Designing a minibinder against a bacterial formyltransferase

The target is a formyltransferase family protein from Gammaproteobacteria, possibly a single domain of it. The site includes a strand running from Trp to His residues, neighbouring loops and the side of a helix.

Target sequence: STELTAPGYRSQVAIMVSKADHCLNDLLYRQRIGQLPMDVVAVISNHPDLEPLARWHGIPYHPFPLDPNDKPAQEARVWQVLEESGAELVILARYMQVLSPELCRRLDGWAINIHHSLLPGFKGAKPYH

The starting binder, 84 residues long: QRRKFSRRTLRSLLRAAFQIARLFVGAGRVTVVKTDNSWIVTMRSGGDDDDDDDYEVTLFFRFDDDDDEDEEEIIEELLEEFLQ

Computed backbone of the complex, before any changes:
């Protein structure tokens, strides 16, 4: 078979963001022009701000604002989207909420956390543990 | 329980993850921590004059308890490929 080096499979990716648009914009652009081997199947956010960007690319946008009295329900909606979209990899792209230990356990494997930092480690947003 | 990936799917996911990380950090410092069931790969940009451009990307890969020396072998191969 000629397929030993074939790129055919495209990872099914969900992106979680807050208000900062640079990482989302870069990821969606790179997917659109074929530079990344992924299909973005959902964008999830705790803010409504980036819906126009996702809509422009034709990607479903799920705004789930955090209510401190309703955090488990908000995270259940996040998990439901991840399951229903078929996401295989989750990118936390400047997502500024701390995920509960339970959601971290359910993500259980395959996550990428992108944030700005001047110091090593998890300064700022800490999406795991 | 998370879906088990074929070897081909796993390679594609790892390549995508590393390509995404390189997009934001470029050639930077890499730290790897391996535990019983997981790999944590932290990549940090070298930075330049603009502190706001310093990114840190953390890749977290966890394996099912029922597996998976094969998955770890693939990660090691791809990590070596990307660090060269």

The binder meets this site mainly through its first helix and third strand. Every structure and ranking here comes from computer prediction, with no binding measured. Each design mutates the best design so far and is compared with it. Mutated residues belong to the binder, and three-letter names such as Trp110 always denote the target.

What happens with isoleucine 20 to glutamine and aspartate 51 to tryptophan? The helix isoleucine sits among Leu27, Leu36, Met38, Ile91 and Ile112, while the loop aspartate has no lasting contact. Prediction: the design ranks far lower, with no reliable binding pose. Burying a polar amide among greasy side chains is the likelier culprit.

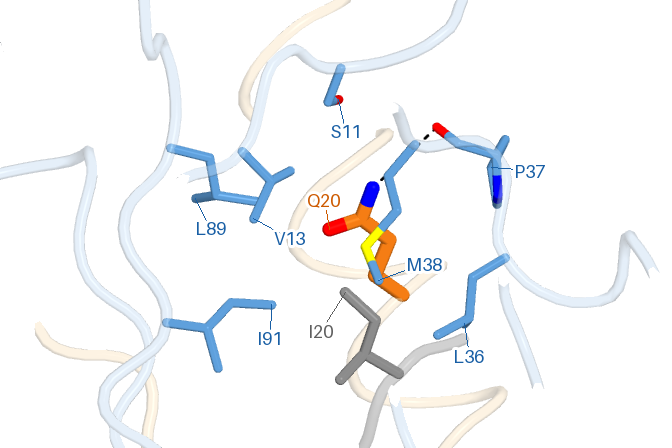
Isoleucine 20 to glutamine near Leu36, Met38 and Ile91, with the old side chain gray, the new one orange and target residues blue. Here and below, any dashes link polar atoms that lie close in one sampled model; a bond that most other predictions lack is treated as absent in the text.

How about leucine 59 to arginine and phenylalanine 63 to arginine? The strand leucine touches Ile112, and the loop phenylalanine makes no stable contact. Prediction: far lower, and the binder's placement becomes uncertain. A charge beside Ile112 is probably costly, though either mutation could also disturb the fold.

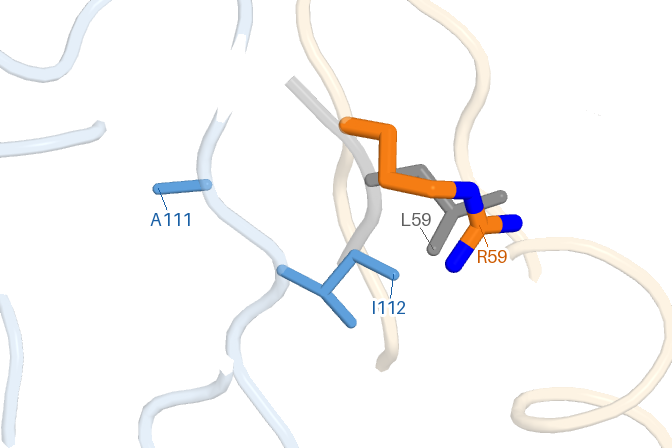
Leucine 59 to arginine, with Ala111 and Ile112.

What of arginine 2 to serine, phenylalanine 61 to tyrosine and arginine 62 to lysine? All three original residues touch Trp110, and arginine 62, in the strand, forms a salt bridge with Asp108. Prediction: this ranks lower. Lysine keeps the bridge, but all three positions lose Trp110, and the backbone bonds to Gly109 go. That end of the interface seems to loosen.

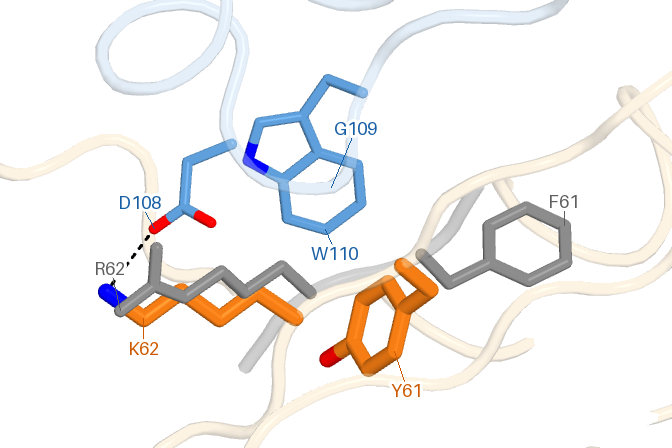
Arginine 62 to lysine and phenylalanine 61 to tyrosine, with Asp108, Gly109 and Trp110.

What follows from alanine 16 to leucine, aspartate 52 to proline and leucine 59 to isoleucine? The helix alanine touches Pro37, the aspartate's backbone bonds to His116, and the leucine meets Ile112. Prediction: the design ranks higher, and all three mutations are kept. Leucine 16 additionally reaches Leu36, Met38 and Leu89, plausibly filling hydrophobic space that alanine leaves empty. Isoleucine retains Ile112, and the His116 bond passes to binder residue 53.

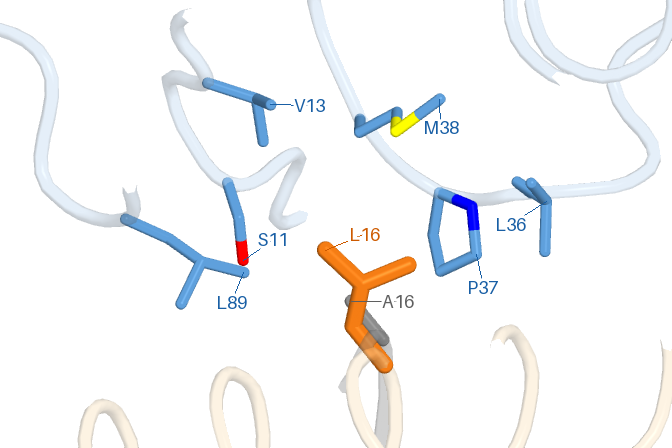
Alanine 16 to leucine, with Leu36, Pro37, Met38 and Leu89.

And arginine 2 to isoleucine, alanine 17 to leucine and tyrosine 55 to glutamate? The arginine grazes Asp108, the helix alanine faces Ile112, and the strand tyrosine contacts His22, Cys23, Ile114 and His116. Prediction: it falls far lower. Leucine adds Leu89, but glutamate only brushes His115 and Ser117. Losing the ring's packing may hurt, as may crowding at 17.

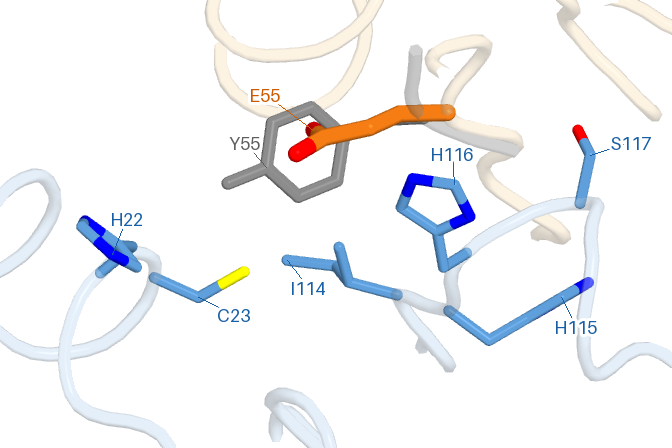
Tyrosine 55 to glutamate, with His22, Cys23, Ile114 and His116.

What do glutamine 19 to arginine and aspartate 54 to glutamate do? The helix glutamine skims Leu36 and Pro37, and the loop aspartate pairs with the Ser117 backbone. Prediction: the ranking is about level, and neither is kept. Arginine bonds to the Gln35 backbone and glutamate's backbone to His116. Such peripheral hydrogen bonds may gain little over bonds to water.

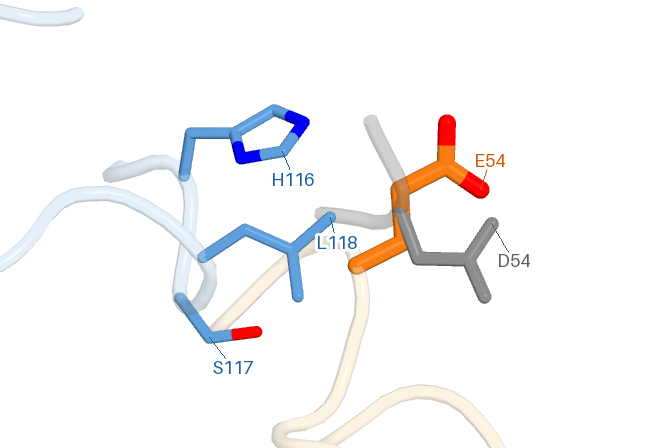
Aspartate 54 to glutamate, with His116, Ser117 and Leu118.

How do aspartate 53 to glutamate and phenylalanine 60 to tyrosine fare? The loop aspartate's backbone bonds to His116. The strand phenylalanine touches Gly109 and Phe122 and pairs with the Ala111 backbone. Prediction: higher, making this the best design so far. Both backbone bonds persist, and the tyrosine lies against Ala111 and Tyr128, perhaps a snugger seat for a ring.

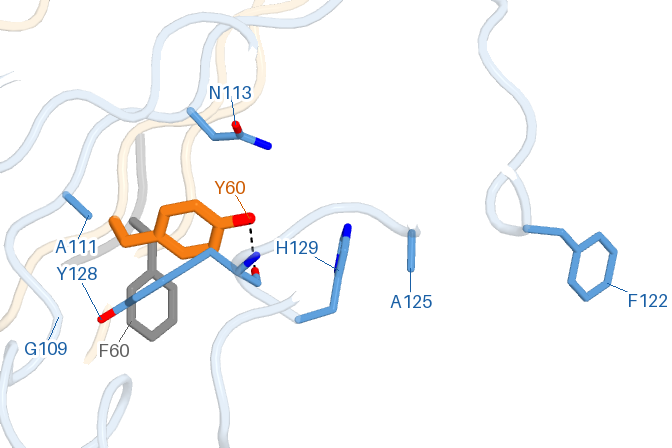
Phenylalanine 60 to tyrosine, with Gly109, Ala111, Phe122 and Tyr128.

What about leucine 10 to isoleucine, leucine 16 to methionine and arginine 62 to leucine? Helix leucine 10 touches Trp110, leucine 16 covers Leu36, Pro37 and Met38, and the arginine bridges to Asp108. Prediction: the design ranks lower. Isoleucine keeps Trp110 and methionine trades Leu36 for Leu89. Leucine 62 pairs with Gly109 but cannot form the salt bridge, which may contribute.

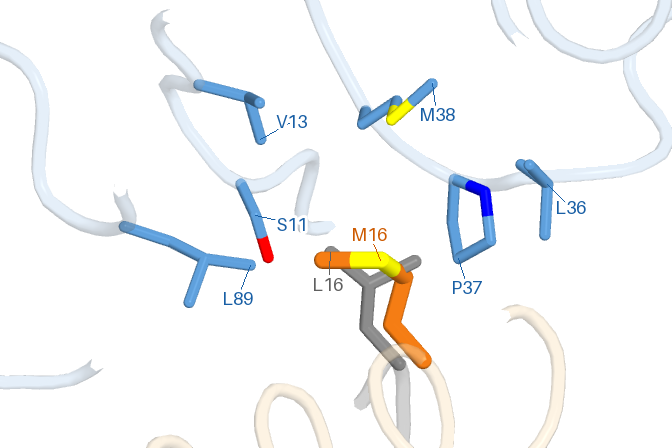
Leucine 16 to methionine, with Leu36, Pro37, Met38 and Leu89.

What comes of glutamate 56 to alanine and phenylalanine 61 to tyrosine? Both are strand residues, the glutamate bonding to His115 and the phenylalanine resting on Trp110. Prediction: lower than the best design so far. Alanine keeps the backbone pairing with His115 but loses the other hydrogen bond. Tyrosine again leaves Trp110, suggesting that its hydroxyl fits poorly there.

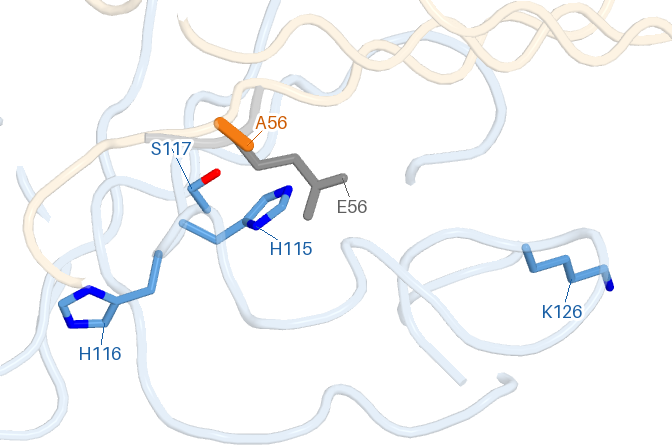
Glutamate 56 to alanine, with His115, His116 and Ser117.

How does the strand take tyrosine 60 to isoleucine and arginine 62 to asparagine? The tyrosine contacts Ala111 and Tyr128, and the arginine Asp108 and Trp110. Prediction: it ranks lower. Isoleucine loses the ring's contacts and pairs with Gly109 instead, while asparagine offers Asp108 an uncharged hydrogen bond. The binder's helix also loses contacts with Trp110, hinting at a wider shift.

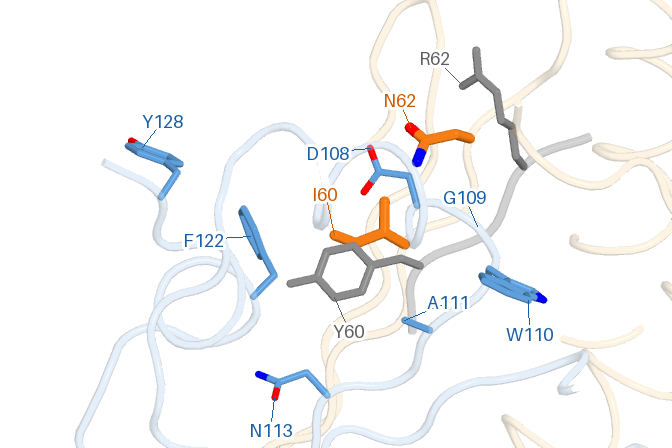
Tyrosine 60 to isoleucine and arginine 62 to asparagine, with Asp108, Ala111 and Tyr128.

What if phenylalanine 5 to isoleucine accompanies arginine 62 to leucine? The loop phenylalanine lies against Glu88 and Trp110, and the arginine holds Asp108. Prediction: the pair ranks lower. Isoleucine finds no lasting partner, and leucine touches only Gly109. Either lost grip could be responsible.

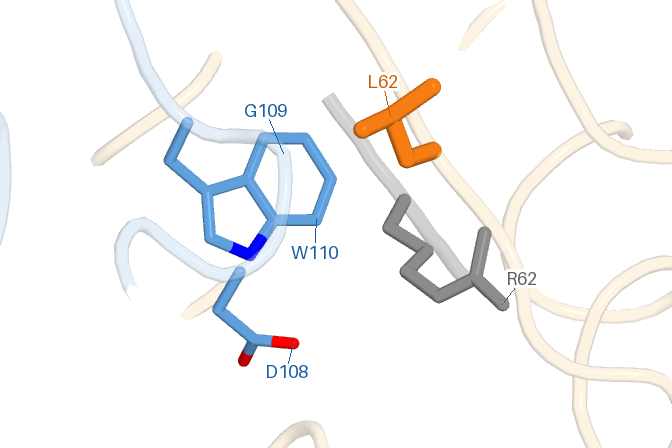
Arginine 62 to leucine, with Asp108, Gly109 and Trp110.

What happens with arginine 3 to phenylalanine, phenylalanine 24 to tyrosine and glutamate 56 to arginine? The loop arginine bonds to Ala87 and Asp108, the helix phenylalanine sits among Cys23, Asp26, Leu27 and Ile114, and the glutamate holds His115. Prediction: a lower ranking. Phenylalanine 3 reaches Trp110, tyrosine bonds to Asp26 and arginine 56 to Ser117. These gains apparently fail to repay the losses, which include the Leu27 contact and glutamate's bond to His115.

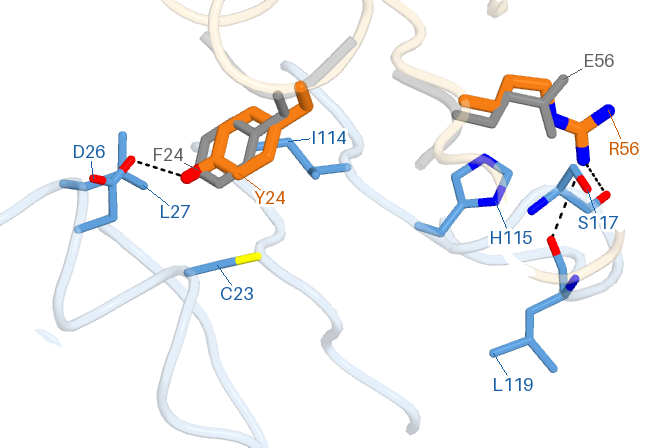
Glutamate 56 to arginine and phenylalanine 24 to tyrosine, with Asp26, Leu27, His115 and Ser117.

And arginine 44 to threonine with tyrosine 55 to glutamate? The arginine, on the second strand, grazes Ser117, while the tyrosine covers Cys23, Ile114 and His116. Prediction: this design ranks lower. Threonine makes no stable contact, and glutamate only skims His22 and His115. A short acidic side chain again seems a poor substitute for the ring.

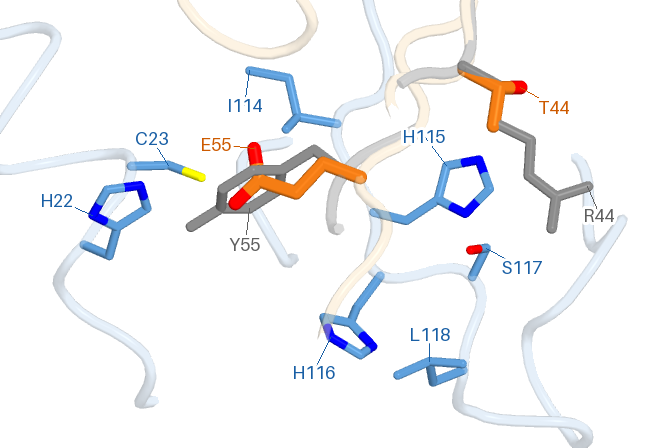
Tyrosine 55 to glutamate and arginine 44 to threonine, with Cys23, Ile114, His116 and Ser117.

What of phenylalanine 24 to methionine and aspartate 54 to histidine? The phenylalanine touches Cys23, Asp26, Leu27 and Ile114, and the aspartate's backbone bonds to His116 and Ser117. Prediction: the ranking drops far lower. Methionine loses Cys23, histidine loses the backbone bonds, and binder leucines 13 and 14 leave Trp110. The whole binder may sit less well.

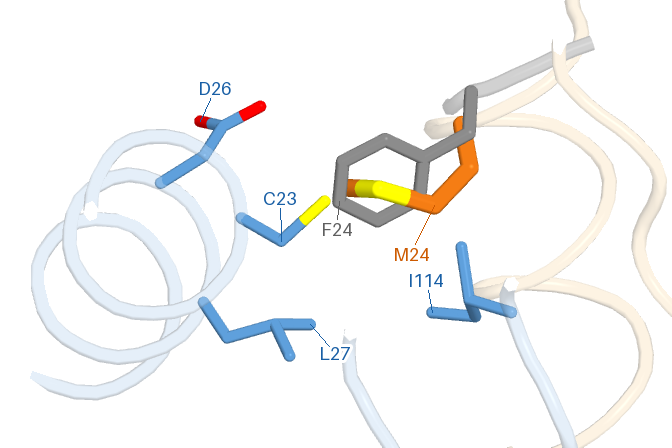
Phenylalanine 24 to methionine, with Cys23, Asp26, Leu27 and Ile114.

How about leucine 23 to methionine and phenylalanine 61 to leucine? The helix leucine touches only Arg30, while the phenylalanine rests on Trp110 and pairs with Gly109. Prediction: the design ranks higher, and both mutations carry forward. Methionine also reaches Asp26, Leu27 and Leu36, probably helped by its flexibility. Leucine loses the Gly109 bond but keeps Trp110, now joined by isoleucine 75 from the binder's second helix.

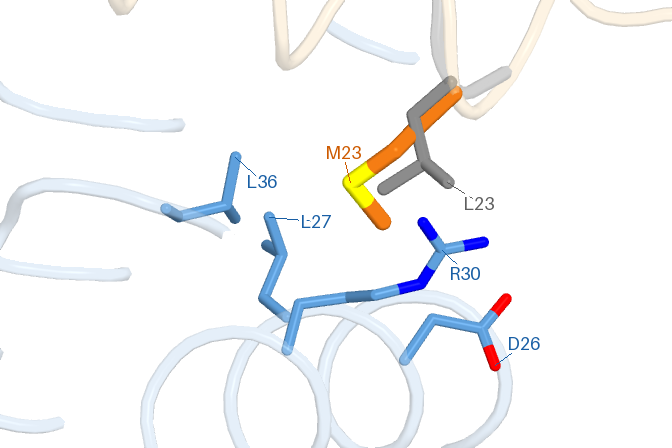
Leucine 23 to methionine, with Asp26, Leu27, Arg30 and Leu36.

What do leucine 13 to tyrosine and methionine 23 to phenylalanine do in the helix? The leucine touches Glu88 and Trp110, and the methionine spans Asp26, Leu27, Arg30 and Leu36. Prediction: far lower. Tyrosine reaches Leu89, Ala111 and Ile112, but phenylalanine retains only Arg30, and binder leucines 10 and 14 lose Trp110. The bulky rings may push the helix out of place.

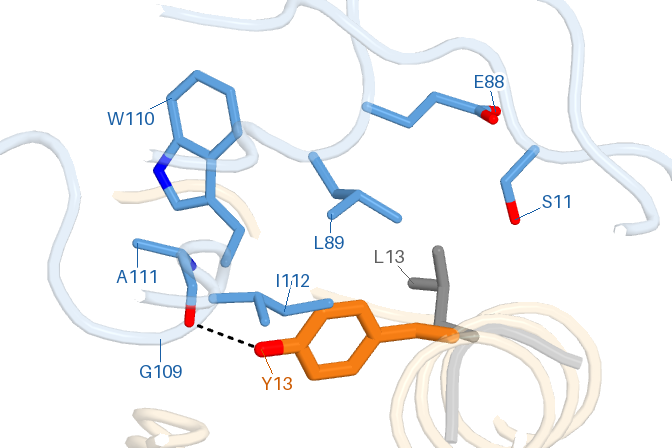
Leucine 13 to tyrosine, with Glu88, Leu89, Trp110 and Ile112.

What follows from leucine 10 to alanine and alanine 17 to valine? The leucine touches Trp110 and the alanine Ile112. Prediction: the result ranks lower. Alanine 10 hardly reaches Trp110, and valine swaps Ile112 for Leu89. As with leucine at 17, extra bulk may be unwelcome, though neither is tested alone.

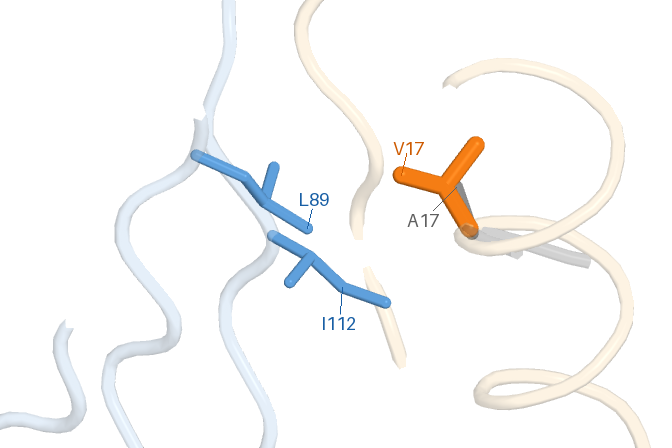
Alanine 17 to valine, with Leu89 and Ile112.

How do leucine 10 to glutamate and tyrosine 55 to arginine fare? The leucine meets Trp110, and the tyrosine Cys23, Ile114 and His116. Prediction: the ranking is essentially unchanged, and neither is kept. Glutamate still touches Trp110, while arginine retains only His116. The contacts do not explain why this costs so little, but a ring at 55 appears not to be essential.

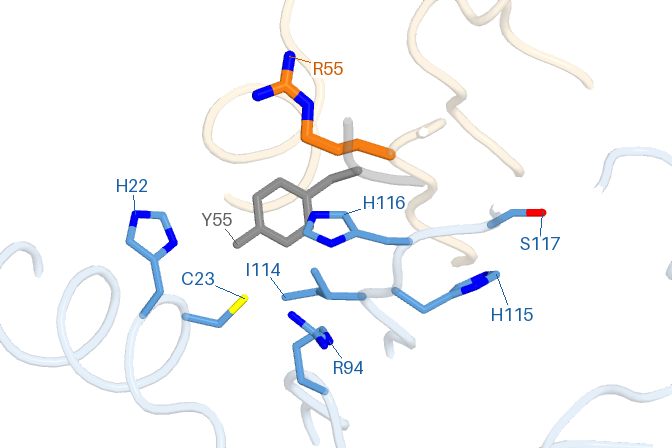
Tyrosine 55 to arginine, with Cys23, Ile114 and His116.

The overall best design carries leucine 16, methionine 23, proline 52, glutamate 53, isoleucine 59, tyrosine 60 and leucine 61. It ranks far higher than the start, with a confidently predicted interface.

Final sequence: QRRKFSRRTLRSLLRLAFQIARMFVGAGRVTVVKTDNSWIVTMRSGGDDDDPEDYEVTIYLRFDDDDDEDEEEIIEELLEEFLQ

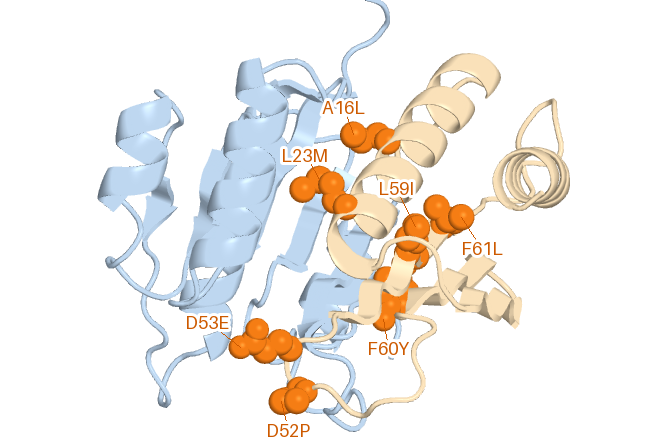
The final complex, with the target pale blue, the binder pale orange and side chains that differ from the start as orange spheres.

Because the mutations come in groups, single-position lessons remain inferences. The predictions favor a hydrophobic helix face: leucine 16 by Pro37 and Met38, a small alanine 17 against Ile112, isoleucine 20 in the greasy pocket, and flexible methionine 23 with phenylalanine 24 against Leu27. Binder leucines 10, 13, 14 and 61 surround Trp110, though 10 seems to tolerate glutamate.

They also favor a strand whose backbone pairs with the target from Ala111 to Ser117, with tyrosine or arginine at 55, glutamate 56 at His115, a nonpolar residue at 59 and tyrosine 60 by Tyr128. Arginine looks preferable at 62, even though its salt bridge is absent from the final model. The changes to avoid, on these predictions, are polar side chains at 20 or 59, glutamate at 55, tyrosine at 61, extra bulk at 17, rings at 13 or 23, and replacing phenylalanine 24.